Client: The target is a polymerase nucleotidyl transferase domain-containing protein from a Campylobacteraceae bacterium: MIQLDEIMTQLQKHKEILHDRYSVKKIGVFGSYARGTATSESDIDFYVIFEEKTVDNITGLWIYLEELFQRKVDLIHYHQRLREGLKREIEKEIVYG

The starting nanobody, numbered sequentially along its chain, is: QVQLVESGGGLVQAGGSLRLSCAASGSISNIMAEGWYRQAPGKQRELVATIIRRNFLLYADSVKGRFTISRDNAKNTVYLQMNSLKPEDTAVYYCRHGILERGILHEYWGQGTQVTVSS

Consultant: Every structure and effect here comes from computer prediction, not measurement.

Client: The first step is R53Y with N55V, in the binder's CDR2. R53 rests on target W62 and forms a salt bridge with E66, while N55 grazes W62, D74 and L75. In what direction, if any, would these mutations move predicted binding?

Consultant: Sharply downward, with no reliable pose, so we keep the starting design. Tyrosine cannot replace arginine's positive charge opposite E66, a plausible cause, though N55V may contribute.

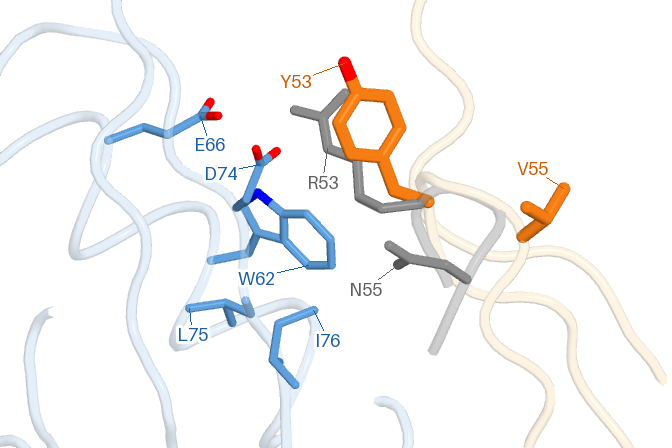
R53Y and N55V near target W62, E66 and D74, with old side chains gray, new ones orange and target residues blue. Each close-up shows one of several predicted models, with close polar atoms joined by dashes; the text goes by what most predictions agree on, which may be fewer bonds.

Client: Binder F56 lies against target F50, I58, W62, L75 and H77, and L100 in CDR3 against I63. Tell me if F56L with L100M compromises binding.

Consultant: Yes, predicted binding is compromised. M100 still meets I63 and binder R96 gains a salt bridge to target D56, but L56 keeps only W62 and H77. Leucine may be too short for this largely hydrophobic patch.

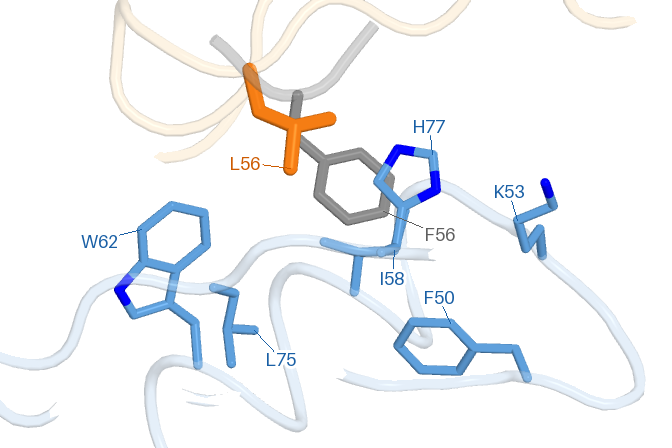
F56L beside target F50, I58, W62, L75 and H77.

Client: Binder A33 in CDR1 brushes target T59, and I52 in CDR2 sits against the helical residues V55, I58, T59 and W62. Following A33I and I52D, how does the binder compare with the starting design?

Consultant: It is predicted to bind far worse, with no dependable pose. Burying a charged aspartate against that greasy helix is probably costly, though the added bulk at 33 could also hurt.

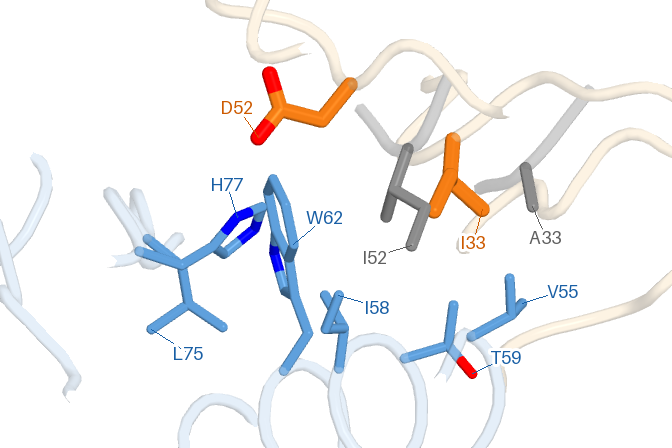
A33I and I52D near target V55, I58, T59 and W62.

Client: Binder L57 only skims target H77, and R96 in CDR3 skims V55. I'd welcome your opinion on whether L57R with R96F pushes affinity up or down.

Consultant: Down, by prediction. F96 settles on V55, but binder I52 loses its hold there, and R57 finds no lasting partner. Phenylalanine may compete with I52 for V55, and it cannot pair with the nearby acidic D56.

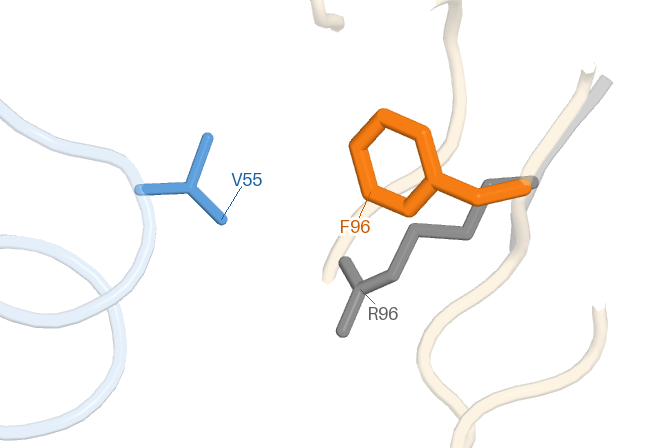
R96F beside target V55.

Client: Binder Y59 in CDR2 lightly touches R81 in a target loop. Tell me whether Y59L leaves binding better or worse.

Consultant: Neither; predicted binding looks about equal, so we leave it out. L59 makes no steady contact, while binder L105 gains target I63 and binder M32 loses T59. The tyrosine ring seems dispensable.

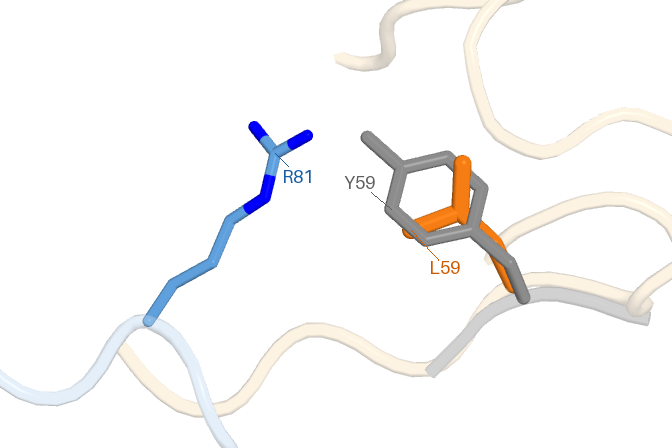
Y59L near target R81.

Client: Binder R53 still holds target W62 and E66, with N55 at the fringe by W62, D74 and L75. What's the effect of R53S with N55R?

Consultant: Negative, and strongly so: the prediction gives no trustworthy pose. Serine has neither arginine's reach nor its charge, and an arginine at 55 apparently cannot stand in. The two mutations' effects can't be separated, however.

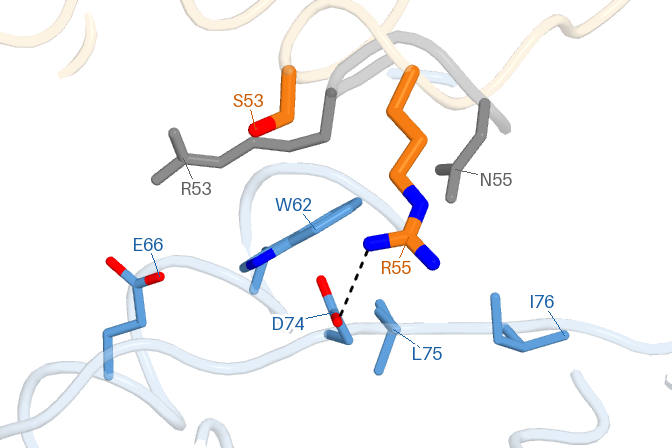
R53S and N55R near target W62, E66 and D74.

Client: Binder T50 in CDR2 presses on target V55, and Y59 grazes R81. In what direction, if any, would T50S with Y59Q move binding?

Consultant: Upward in the prediction, making this the best design so far. S50 now only brushes V55, and Q59 has no stable contact. Elsewhere, binder L58 gains target I58 and R96 bridges to D56, although M32 loses T59 and R53 nears the like-charged K72. A small reseating of the binder may explain the gain, since the new side chains' own contacts don't.

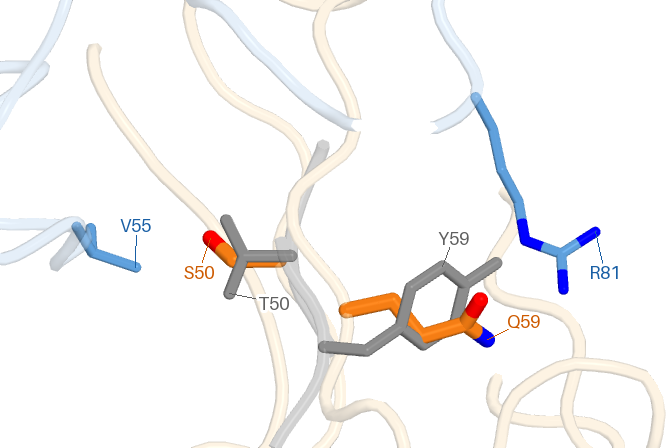
T50S and Y59Q with target V55 and R81.

Client: In this new design, binder F56 leans on just W62 and H77 of the target. Tell me if F56M compromises binding.

Consultant: It doesn't; it strengthens predicted binding, and we carry it forward. M56 reaches I58 and L75 as well as W62 and H77, though binder I52 loses T59 and L58 loses I58. Long, flexible methionine probably fits between the target's helix and strand better than a rigid ring.

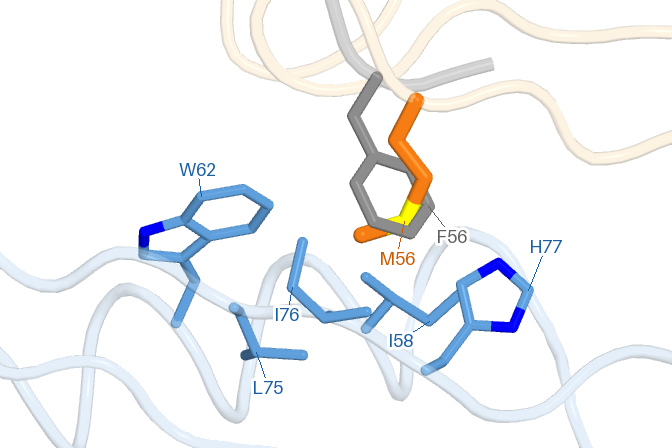
F56M among target I58, W62, L75 and H77.

Client: Binder S50 only brushes target V55. Following S50T, how does the binder compare with the best design so far?

Consultant: It is expected to bind comparably, so serine stays. Threonine's methyl group restores packing on V55 without evident benefit. That hints that the earlier gain owed more to Y59Q, though position 56 has changed since.

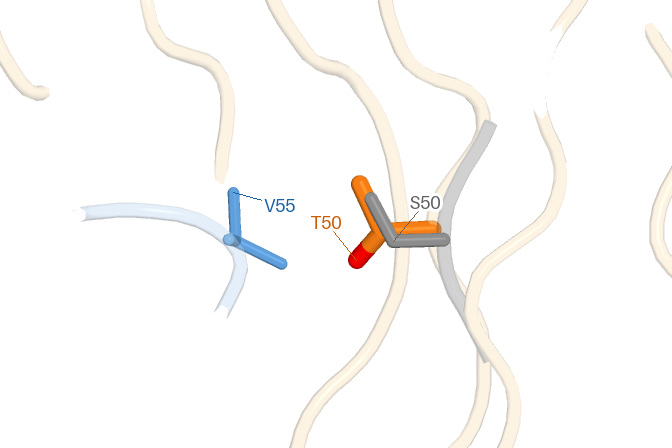
S50T beside target V55.

Client: Binder I52 covers target V55, I58 and W62, and R53 lies on W62 while pairing with E66. I'd welcome your opinion on whether I52Y with R53K pushes affinity up or down.

Consultant: Far down in the prediction, with no credible pose. Lysine keeps the charge, so either tyrosine is too bulky against the helix, or arginine's flat guanidinium group matters at W62 and E66, or both.

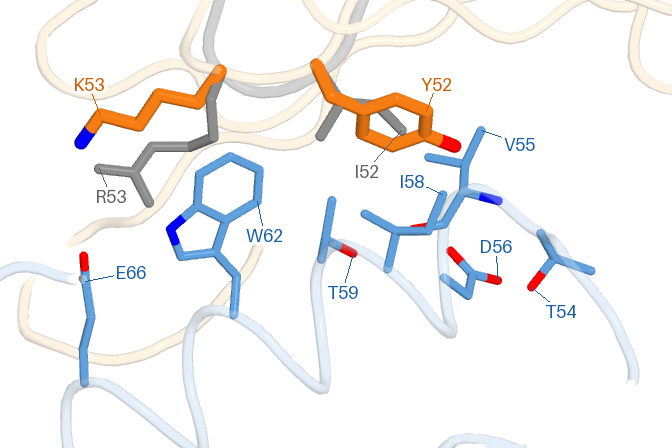
I52Y and R53K laid onto the earlier design's pose, near target V55, I58, W62 and E66.

Client: Binder M56 meets target I58, W62, L75 and H77, and L58 lies along K53, T54 and V55. Tell me whether M56S with L58D leaves binding better or worse than the best design so far.

Consultant: Much worse, as modelled. S56 hardly reaches H77, and D58 holds nothing steadily, not even the oppositely charged K53. Losing hydrophobic packing at both positions is the likely cause.

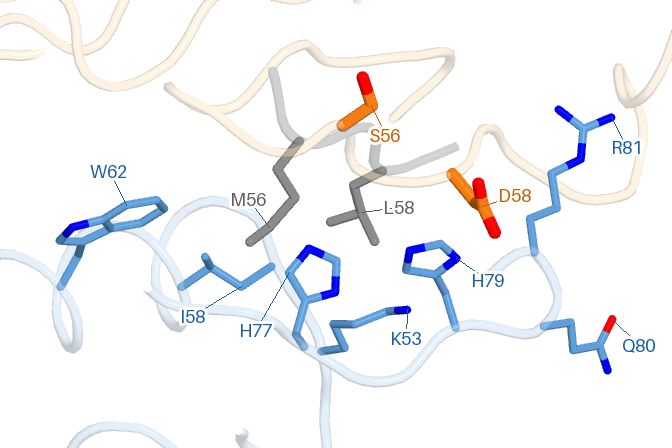
M56S and L58D near target K53, I58, W62 and H77.

Client: Binder L57 makes glancing contact with target H77 and R81. What's the effect of L57Y?

Consultant: Neutral, according to the prediction, so leucine remains. Y57 only skims H77, suggesting that this position is too peripheral for a larger ring to help.

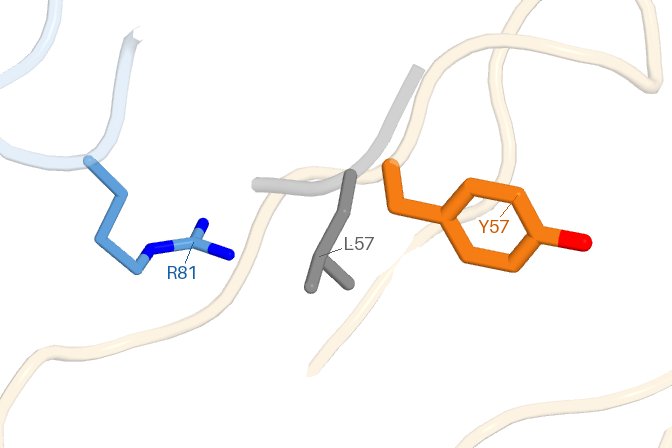
L57Y near target R81.

Client: Neither binder E34 in CDR1 nor G98 in CDR3 touches the target consistently. In what direction, if any, would E34T with G98L move binding?

Consultant: Upward, by prediction, and both join the best design so far. L98 now rests on target T59, as does binder L105, while T34 makes no steady contact. Leucine plausibly fills space that glycine left empty beside the helix, but removing the charge at 34 may also help.

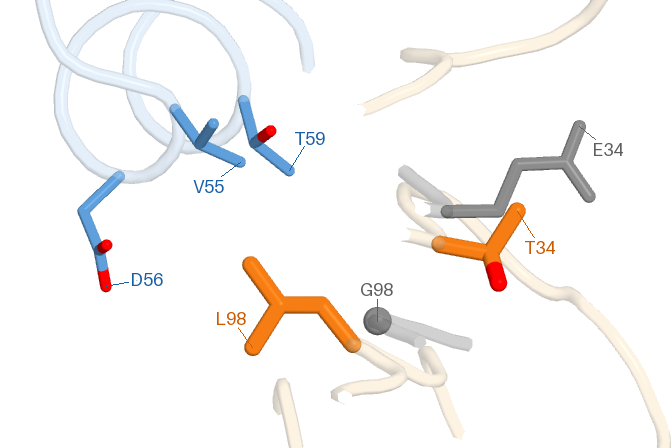
E34T and G98L near target V55, D56 and T59.

Client: Binder S50 grazes target V55, and M56 sits among I58, W62, L75 and H77. Tell me if S50T with M56Y compromises binding.

Consultant: Yes, computed binding is weaker. T50 meets V55, and Y56 keeps methionine's partners while adding I76 and a hydrogen bond to H77. Binder M32 gains W62 and I52 gains T59, but L98 and L105 both lose T59. Since S50T alone was neutral earlier, I suspect the ring, which may shift the binder at CDR3's expense.

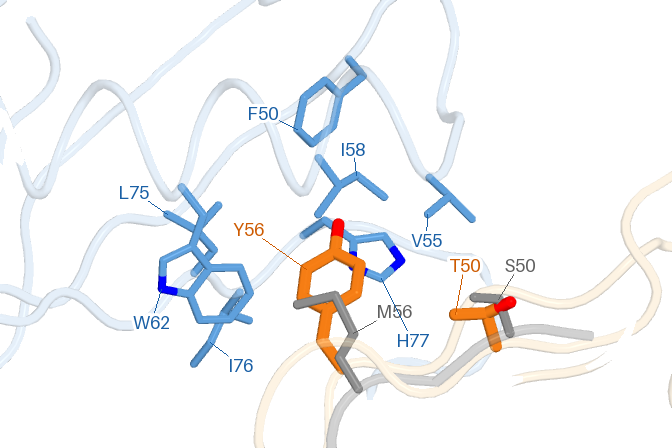
S50T and M56Y with target V55, W62, I76 and H77.

Client: Binder M32 in CDR1 lies across target T59 and I63. Following M32Y, how does the binder compare with the best design so far?

Consultant: It binds comparably in the prediction, so we keep methionine. Y32 covers the same residues, which suggests there is room here for a ring but no reward for it.

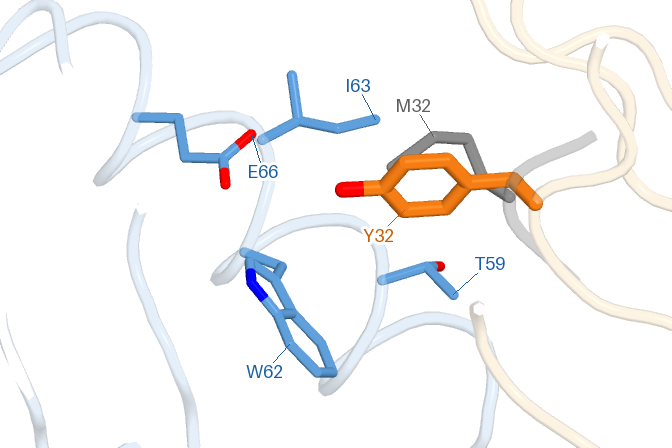
M32Y beside target T59, W62 and I63.

Client: Binder M32 thus stays on target T59 and I63, and M56 on I58, W62, L75 and H77. I'd welcome your opinion on whether M32I with M56F pushes affinity up or down.

Consultant: Predicted affinity goes down. The shorter I32 keeps T59 but loses I63, while F56 has the same partners as methionine. Lost reach at 32 may matter, and the earlier gain from F56M suggests that shape at 56 does too.

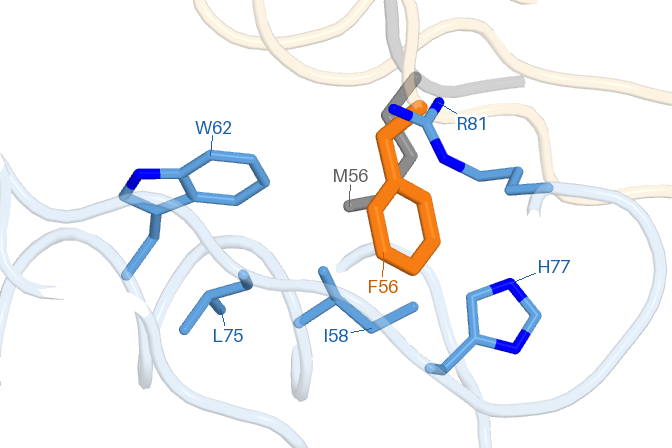
M56F among target I58, W62, L75 and H77.

Client: Binder S50 still has only a light touch on target V55. Tell me whether S50I leaves binding better or worse than the best design so far.

Consultant: Far worse, as predicted, and no convincing pose emerges. Serine and threonine both fit, so the larger isoleucine probably crowds V55 or neighboring binder residues.

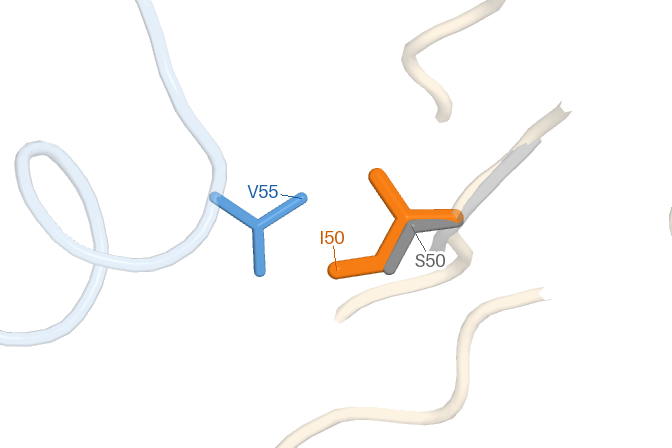
S50I laid onto the earlier design's pose, beside target V55.

Client: Which design comes out best overall?

Consultant: The one carrying E34T, T50S, F56M, Y59Q and G98L. It has a confidently modelled interface and is predicted to bind far better than the start. Its sequence is: QVQLVESGGGLVQAGGSLRLSCAASGSISNIMATGWYRQAPGKQRELVASIIRRNMLLQADSVKGRFTISRDNAKNTVYLQMNSLKPEDTAVYYCRHLILERGILHEYWGQGTQVTVSS

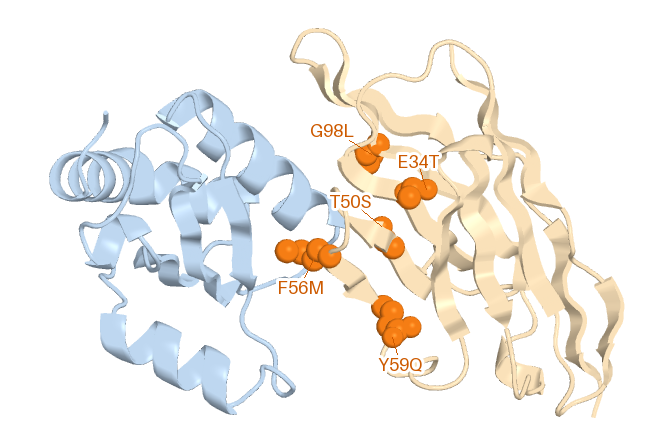
The final complex, with the target pale blue, the binder pale orange and side chains that differ from the start as orange spheres.

Client: What does this target want from a binder?

Consultant: The predictions favor hydrophobic cover along its helix from V55 to I63. Binder I52 sits on V55, I58 and W62, with framework L47 also on V55 and L58 along K53 to V55. M32, L98, L100 and L105 together cover T59 and I63, and position 32 accepts either methionine or tyrosine. At 56, flexible methionine is favored for spanning from the helix to L75 and H77 on the strand. Arginines supply the salt bridges, R53 to E66 and R96 to D56. Position 50 should stay small, while 57 and 59 allow some variety.

The predictions argue against isoleucine at 50 and, with less certainty because the mutations came in pairs, against replacing either arginine, putting aspartate at 52 or 58, tyrosine at 52, or a short side chain at 56. Extra contacts alone do not ensure a predicted gain. Like charges also remain close, binder K64 to target R81 and binder E107 to target D56, and whether relieving them would help is untested.